Q: How does a small helical binder cover greasy side chains while also satisfying the charges beside them? That is the problem at this site on a glucosaminidase domain-containing protein from a Patescibacteria bacterium.

The target sequence is: MTKHIIPKKVMTNAFLMNVYKTIIIVYSFYIGFSAQVFALDAEAPLGGQPIVEALFNDTASLERKLRQDREEKIAKIRAYYARYDLPLQHEAEHFVDAAETYDIDWRLVAAIGFIESTGGKHACKTADYSAFGWGSCKINFDSYEESINVISMNLGGHNPNTAKHYAGKDITQILEAYNPDHIRPGYTKMVMKQMEIINDQNVQV

The starting minibinder is: RRRRRRRRENLVLARALLRKYEEQRERDEDGDGDDEDAARRALLYLQGIAALLRAARDGDDDDPVVASLFARARR

Structure prediction before any mutation:
């Protein structure tokens, strides 16, 4: 009791301190809640200020744009492979999903798949679902979804065993680590050219 | 499968919000504007980002993708 002698007796000045403490407690308390619940609670205590309203509008618009962008990227990868009726056209969604999960360029693994196996047409015969040159045809996967995810996780720098080669790297550095120019001359250029061709696919979504 | 889709969607939105937060923080530092407004904006962005990242983590405290994004948000 005596250790808190002042707090309640200075209620008028403490009103402002209580607002400050409430903001800190709300921040600490809501860190674990979903974005929708958090956004509703944040708006309620602070009222309908322009900053709060702008954040809600930006988030809704951003979520809609991100969904539209995802569908366009899938359509472009599908069209890219479909030009030559290549097997990996059926995996277009998985390239985009893995890129979103592991924060890599959405074209990167699809372009590698074209250079390494001609879009799955010449996938490894000795390793299941191995179309990307990963593990020198010694690693089996249960699906292309799995192989795409494993490769994307590594290229995104999220595997501790390979992060030395990939974490924090740009596309050129990633591709040089994947297949150095002295091993496969022009590899980086060939893959990046395919990434441009993927981007240039004309699709309607 | 539904859990994976929801995690992915939360990650994508969290990254997009984080990018907007970083851009806004740069503008606020350059403008020498109202520090109170800058603090309010930062708090709201970080609260939204944290909520999305906790939802994406879904109890997996060792999720390296989520941990990386939390680390980026703290900068």
């Amino acid at each position: 009791m005596t250790k808190h002698i002042i707090p309640k007796k200075v209620m008028t000045n403490a009103f402002l301190m209580n607002v400050y403490k409430t903001i800190i407690i709300v921040y600490s308390f809501y860190i674990g809640f979903s974005a929708q619940v958090f956004a509703l609670d944040a708006e309620a205590p602070l009222g309908g200020q322009p900053i709060v309203e702008a954040l809600f509008n930006d988030t809704a618009s951003l979520e809609r744009k991100l969904r539209q962008d995802r569908e366009e990227k899938i359509a472009k990868i599908r069209a890219y492979y479909a030009r030559y009726d290549l097997p990996l056209q059926h995996e277009a969604e998985h390239f985009v999903d893995a890129a979103e999960t592991y924060d890599i360029d959405w074209r990167l693994v699809a372009a590698i798949g074209f250079i390494e196996s001609t879009g799955g047409k010449h996938a490894c015969k000795t390793a299941d679902y191995s179309a990307f040159g990963w593990g020198s045809c010694k690693i089996n996967f249960d699906s292309y979804e799995e192989s795409i995810n494993v490769i994307s996780m590594n290229l995104g720098g999220h595997n501790p065993n390979t992060a030395k080669h990939y974490a924090g790297k740009d596309i050129t550095q990633i591709l040089e680590a994947y297949n150095p120019d002295h091993i496969r001359p022009g590899y980086t250029k060939m893959v990046m050219k395919q990434m441009e061709i993927i981007n240039d696919q004309n699709v309607q979504v | 499968r539904r859990r994976r889709r929801r995690r992915r969607e939360n990650l994508v939105l969290a990254r997009a919000l984080l990018r907007k937060y970083e851009e806004q923080r740069e503008r606020d530092e350059d403008g020498d504007g109202d520090d109170e407004d800058a603090a309010r904006r930062a708090l709201l962005y970080l609260q939204g980002i944290a909520a999305l990242l906790r939802a994406a983590r879904d109890g997996d405290d060792d999720d390296p993708v989520v941990a990386s994004l939390f680390a980026r948000a703290r900068r």

A: Any effect on binding described here is a prediction, computed like the structures and not measured. At the start, the binder's first helix lays V12, L13 and A16 against a patch around target L62 and L66, while its R8 pairs with target D97 and E100, and its R15 with target D103. The second helix meets target I51 and L55, and the third reaches target Y102 and H158.

Q: The first round mutates the binder with E29R, R41K, L43S and A51S. What happens?

A: Binder E29 has no steady contact, while R41 grazes target I51, L43 target I23, and A51 target Y30 and F38. The set is predicted to improve binding and is carried forward. The pose shifts, with K41 resting on target I51 and S51 brushing target Q36. Better seating of the second helix may be responsible, but no single mutation can be credited.

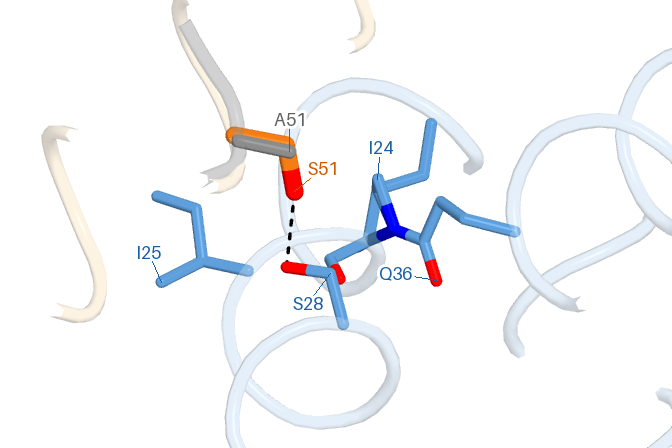
A51S near target I25, S28 and Q36, with the old binder laid onto the new pose, the old side chain gray, the new orange and target residues blue. Only one of the repeated predictions is pictured each time, with dashes for its possible hydrogen bonds; the text goes by what most predictions agree on, which may be fewer bonds.

Q: What about I49R and S68Y?

A: Binder I49 lightly touches target F33, and S68 target H158. The calculation strongly disfavors the pair, so it is dropped. The binder takes a different pose, where R49 has no steady partner and Y68 only grazes target H158. A charge may be unwelcome beside that hydrophobic surface.

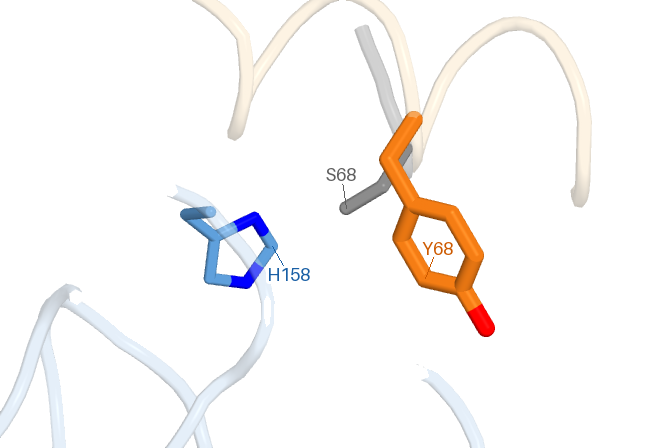
S68Y beside target H158.

Q: And A39R with K41R?

A: On the second helix, A39 has no steady contact and K41 lies against target I51. The pair is predicted to be tolerated, without gain, and is not kept. R39 finds no partner, and R41 only skims target I51. The shifted pose gives binder E9 a salt bridge to target R67, perhaps offsetting the looser packing.

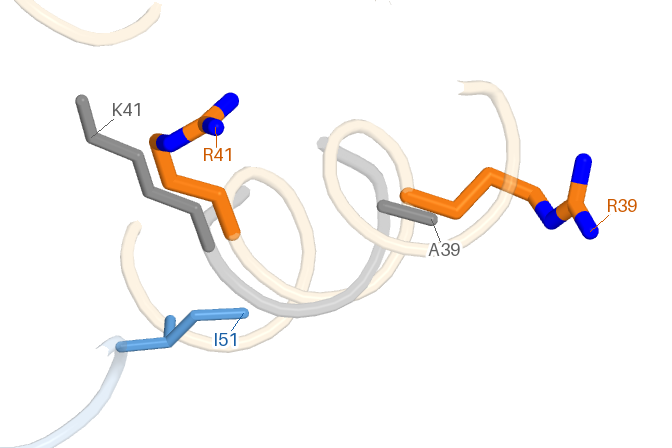
K41R and A39R, with target I51.

Q: How do K20I, R40W, K41Y and A55L fare?

A: Binder K20 rests on target L62, K41 on target I51 and A55 on target F29. R40 forms a salt bridge with target D41 and a hydrogen bond to the backbone of target G48. These mutations are predicted to impair binding and are discarded. In a different pose, I20 and W40 lack steady contacts, Y41 meets target V52, and L55 grazes target Q36. Losing arginine's polar links may contribute.

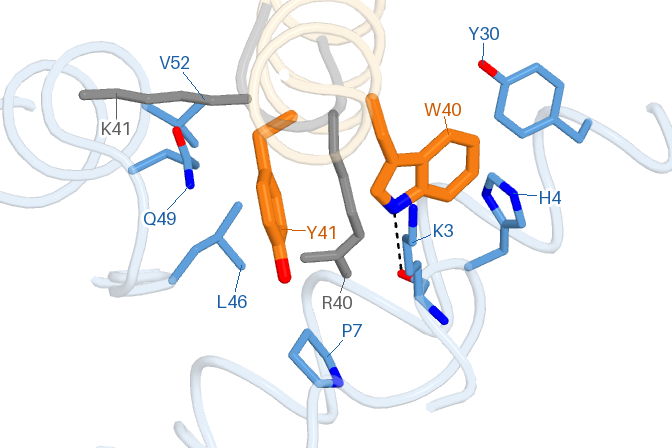
R40W and K41Y near target L46, Q49 and V52, with the old binder laid onto the new pose.

Q: What follows from R7Y, R8Y, L11V and L52V?

A: Binder R7 and L11 brush target T101, R8 pairs with target D97 and E100, and L52 lies on target F33. The combination is predicted to be very damaging and is rejected. No reliable pose emerges, so new contacts cannot be read, though neutral tyrosine could not replace R8's salt bridges.

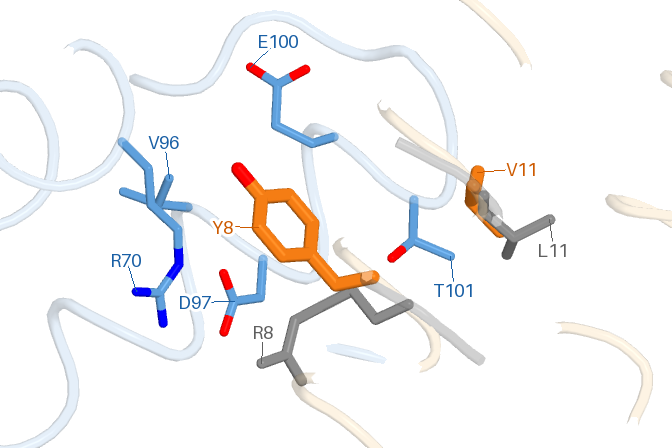
R8Y and L11V near target D97, E100 and T101.

Q: Suppose the mutations are R15Y, R40L, L52P and V65A?

A: Binder R15 pairs with target D103 and hydrogen-bonds to the backbone of target E100 and T101. R40 holds target D41 and G48, L52 meets target F33, and V65 sits against target Y102 and H158. This set is heavily disfavored and left behind. The binder cannot be placed with confidence, plausibly because salt bridges vanish and proline disrupts the second helix.

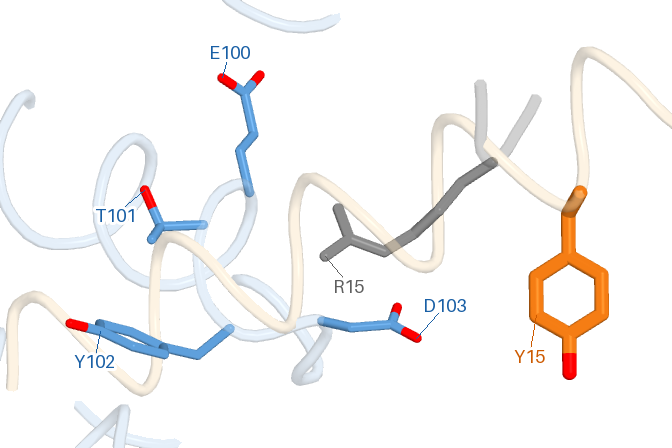
R15Y overlaid on the earlier pose, near target E100, T101 and D103.

Q: What of L11A, R15V, G48R and R54N?

A: Binder L11 grazes target T101, R15 holds target D103 and the nearby backbone, G48 skims target F33, and R54 has no steady partner. Binding is predicted to be greatly impaired, so none is kept. The pose is uncertain. Valine cannot supply R15's side-chain hydrogen bonds, and arginine may not fit where glycine sat.

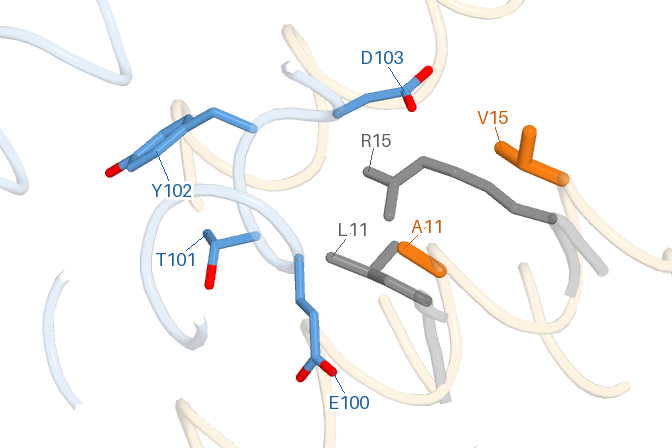
R15V and L11A overlaid on the earlier pose, near target T101 and D103.

Q: And R6A, R8S, L17P and G48N?

A: Binder R6 leans on target F29, R8 pairs with target D97 and E100, L17 contacts target F33 and L62, and G48 brushes target F33. The calculation strongly disfavors them, and they are dropped. With no dependable pose, the suspects are the lost charge pairing and a proline within the first helix.

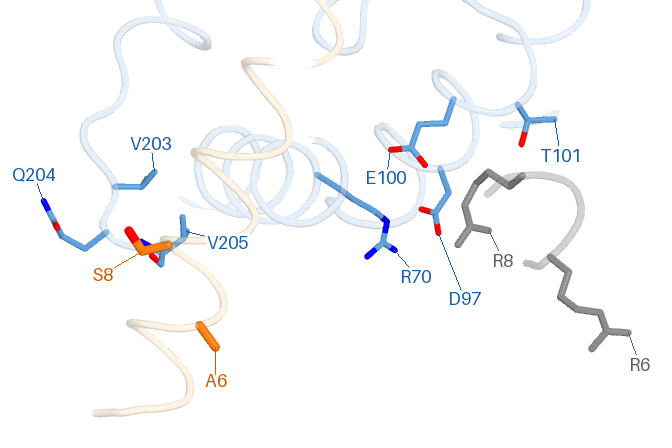
R8S and R6A overlaid on the earlier pose, near target R70, D97 and E100.

Q: How does a round of N10L, K20Q, K41R and Y45K turn out?

A: Binder N10 just reaches target F29, while K20 rests on target L62, K41 on target I51 and Y45 on target L55. This set is predicted to be advantageous and gives the best design so far. The pose shifts: R41 lies against target I51, Q20 and K45 only graze their former partners, and L10 has no steady contact. These contacts do not explain the gain.

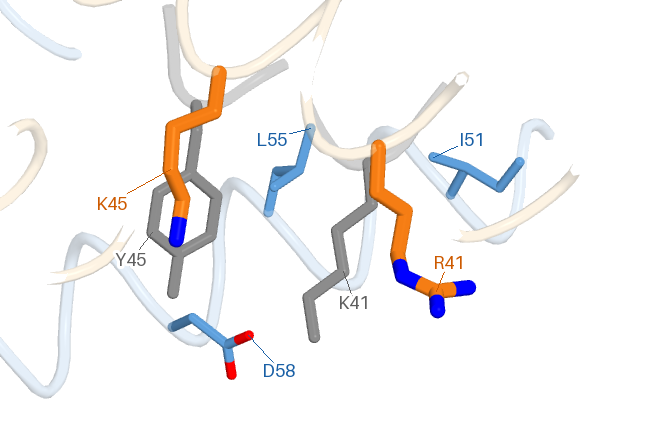
Y45K and K41R near target I51, L55 and D58.

Q: What do L13T, A16F, Q47V and R72H do?

A: Binder L13 sits on target T59 and L62, and A16 on target L62 and L66. Q47 has no steady contact, and R72 grazes target D103. The mutations are predicted to impair binding severely and are discarded. No trustworthy pose results. Threonine may cover the hydrophobic patch poorly, while phenylalanine may overfill alanine's space.

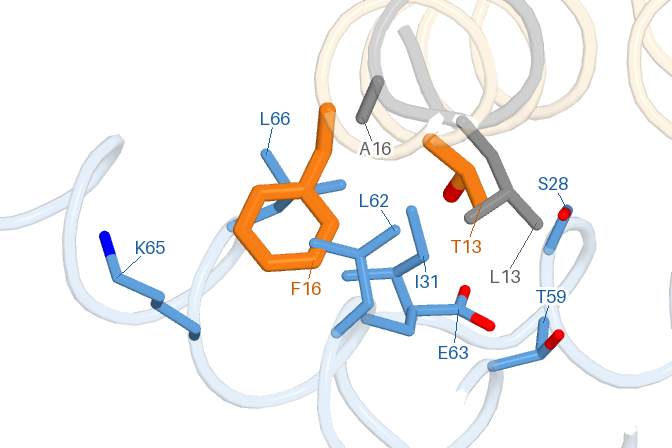
L13T and A16F overlaid on the earlier pose, near target T59, L62 and L66.

Q: What about E9R and R54E?

A: Neither binder residue has a steady contact in the best design so far. The pair is favored by the calculation and carried forward. R9 now lies against target K21, I25 and R67, hydrogen-bonds to target T22 and forms a salt bridge with target E63, despite the like charge of target R67. As the pose shifts, binder L17 gains packing with target F29, L44 with target F33, and Q47 a hydrogen bond to target Q36. E54 has no partner, so arginine's reach and charge are the likelier cause, though R9 is not tested alone.

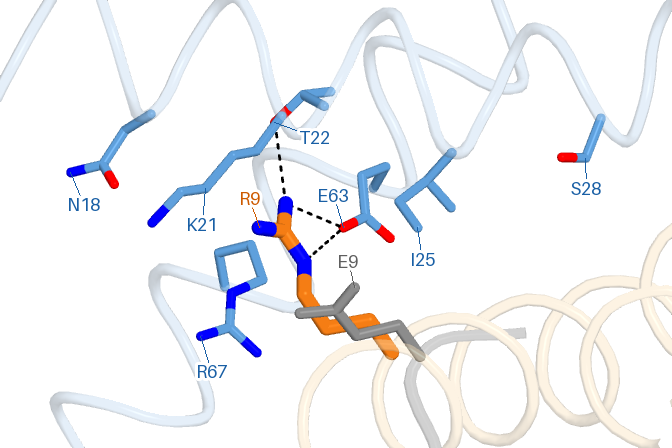
E9R among target K21, T22, I25, E63 and R67.

Q: Then L10N, R40Y, Q47S and R72E?

A: Binder L10 now rests on target I25, and Q47 on target F33 and Q36. R40 brushes target I51, and R72 target D103. The set is predicted to be highly damaging and is rejected. Its pose is unresolved, but asparagine probably suits target I25 less well, and serine may be too short to reach target Q36.

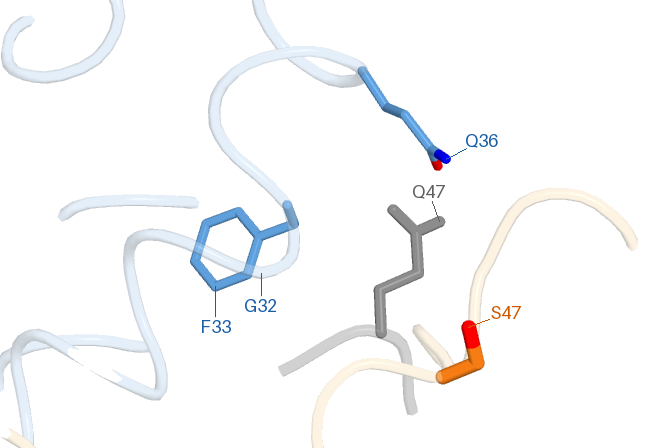
Q47S overlaid on the earlier pose, near target G32, F33 and Q36.

Q: How about L13S, A16G, R40N and I49M?

A: Binder L13 covers target T59, L62 and E63, and A16 target L62 and L66. R40 skims target I51, and I49 target F29. These are strongly disfavored and not retained. No convincing pose appears. Serine and glycine remove hydrophobic surface, and glycine may also loosen the helix.

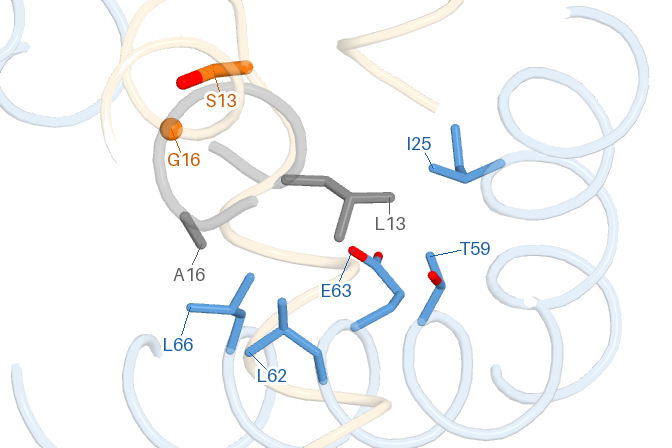
L13S and A16G overlaid on the earlier pose, near target L62, E63 and L66.

Q: What comes of R9G, L13Q, R15E and L52N?

A: Binder R9 and L13 both engage target E63 and its surroundings, R15 pairs with target D103, and L52 lies on target S28 and F29. Binding is predicted to be sharply impaired, and the set is dropped. The placement is unreliable. Likely costs include losing R9's network, making two leucines polar and facing target D103 with another acid.

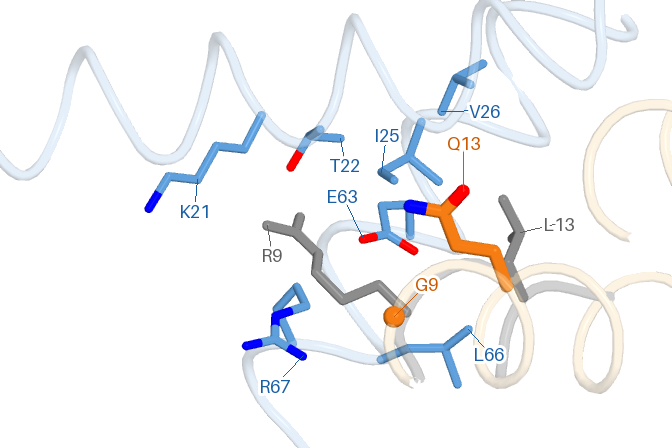
R9G and L13Q overlaid on the earlier pose, near target T22, I25 and E63.

Q: And L11I, L13R, D37P and G48S?

A: Binder L13 covers target T59, L62 and E63. L11 grazes target E100 and T101, D37 target I51, and G48 target F29 and F33. The calculation heavily disfavors this set, which is discarded. In the shifted pose, I11 keeps its light contacts, while P37 and S48 have no steady ones. R13 forms a salt bridge with target E63 but leaves target T59 and L62, and binder R9 loses target K21, T22 and I25. The new charge pair apparently cannot repay those losses.

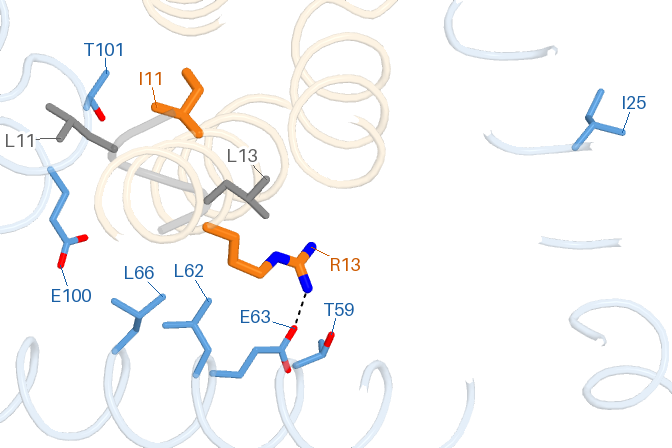
L13R and L11I near target L62, E63, E100 and T101.

Q: What happens with R6F, R15M, I49L and L52I?

A: Binder R6 brushes target I25 and S28, R15 holds target D103 and the adjacent backbone, I49 grazes target F29, and L52 rests on target S28 and F29. The mutations are predicted to be very damaging and are not kept. There is no reliable pose. Methionine is long but lacks R15's charge and hydrogen-bond donors, which may matter.

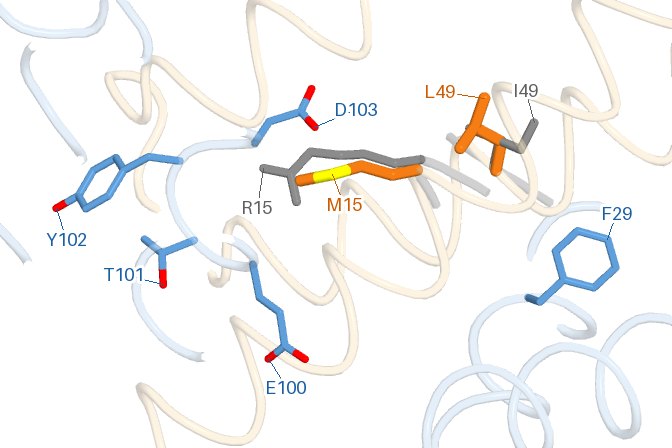
R15M and I49L overlaid on the earlier pose, with target F29, E100 and D103.

Q: What of D28R and A39R?

A: Neither binder residue steadily touches the target. The pair is predicted to be tolerated, leaving binding about unchanged, and is not adopted. Neither arginine finds a partner, probably explaining the indifference.

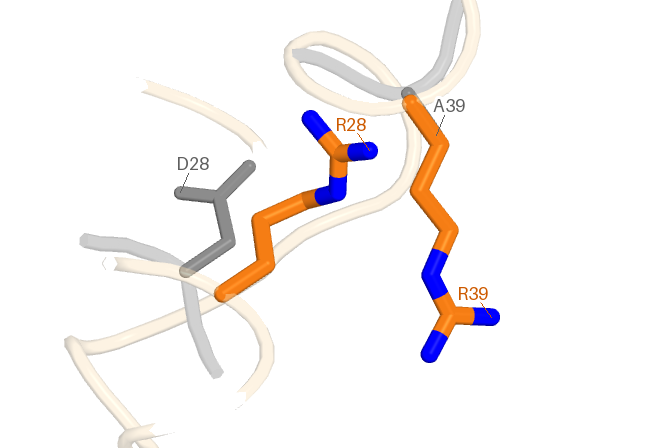
D28R and A39R, with no target residue close enough to draw.

Q: And R8V, L10R, L11A and L13D?

A: Binder R8 pairs with target D97 and E100, L10 lies on target I25, L11 skims target E100 and T101, and L13 covers target T59, L62 and E63. The set is strongly disfavored and rejected. No pose is dependable. Valine forfeits the salt bridges, charges replace packed leucines, and D13 may repel target E63.

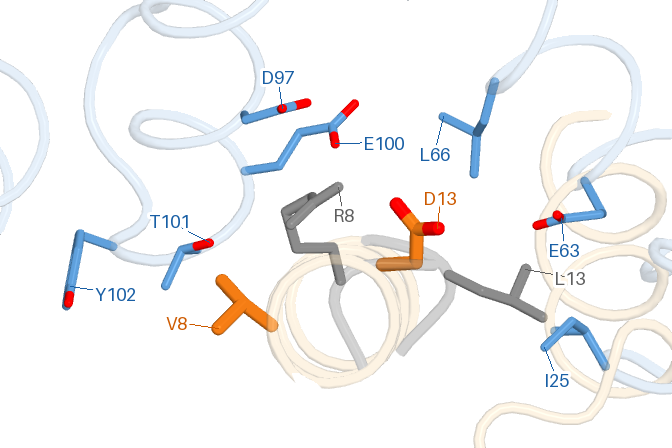
L13D and R8V overlaid on the earlier pose, near target E63, L66, D97 and E100.

Q: Which design comes out best overall?

A: The one formed by adding E9R and R54E, which is predicted to bind far better than the start. It also carries N10L, K20Q, E29R, L43S, Y45K and A51S, with position 41 back to arginine, and its interface is modelled with confidence.

Its sequence is: RRRRRRRRRLLVLARALLRQYEEQRERDRDGDGDDEDAARRASLKLQGIASLLEAARDGDDDDPVVASLFARARR

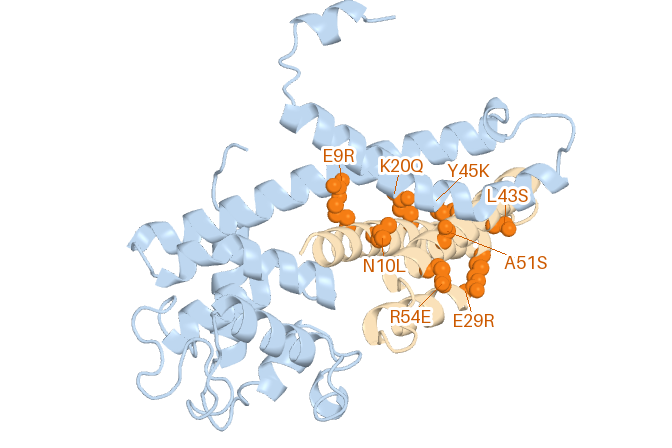
The final complex, with the target pale blue, the binder pale orange and side chains that differ from the start as orange spheres.

Q: So what does this target want from a binder?

A: The predictions favor a first helix with arginines at 8, 9 and 15, reaching target D97 and E100, E63, and D103 respectively. Alongside them, nonpolar binder L10, V12, L13, a small A16 and L17 cover target I25, F29, L62 and L66.

On the second helix, the favored design sets R41 against target I51, L44 against target F33, V37, I51 and L55, and L52 against target S28 and F29. Polar Q47 hydrogen-bonds to target Q36, and S51 to the backbone of target S28. On the third helix, V65 meets target Y102 and H158.

The predictions disfavor sets that remove those first-helix arginines, make position 13 polar or charged, replace A16 with glycine or a bulky ring, or put proline in a helix. Because the mutations come in groups, each individual preference remains an inference.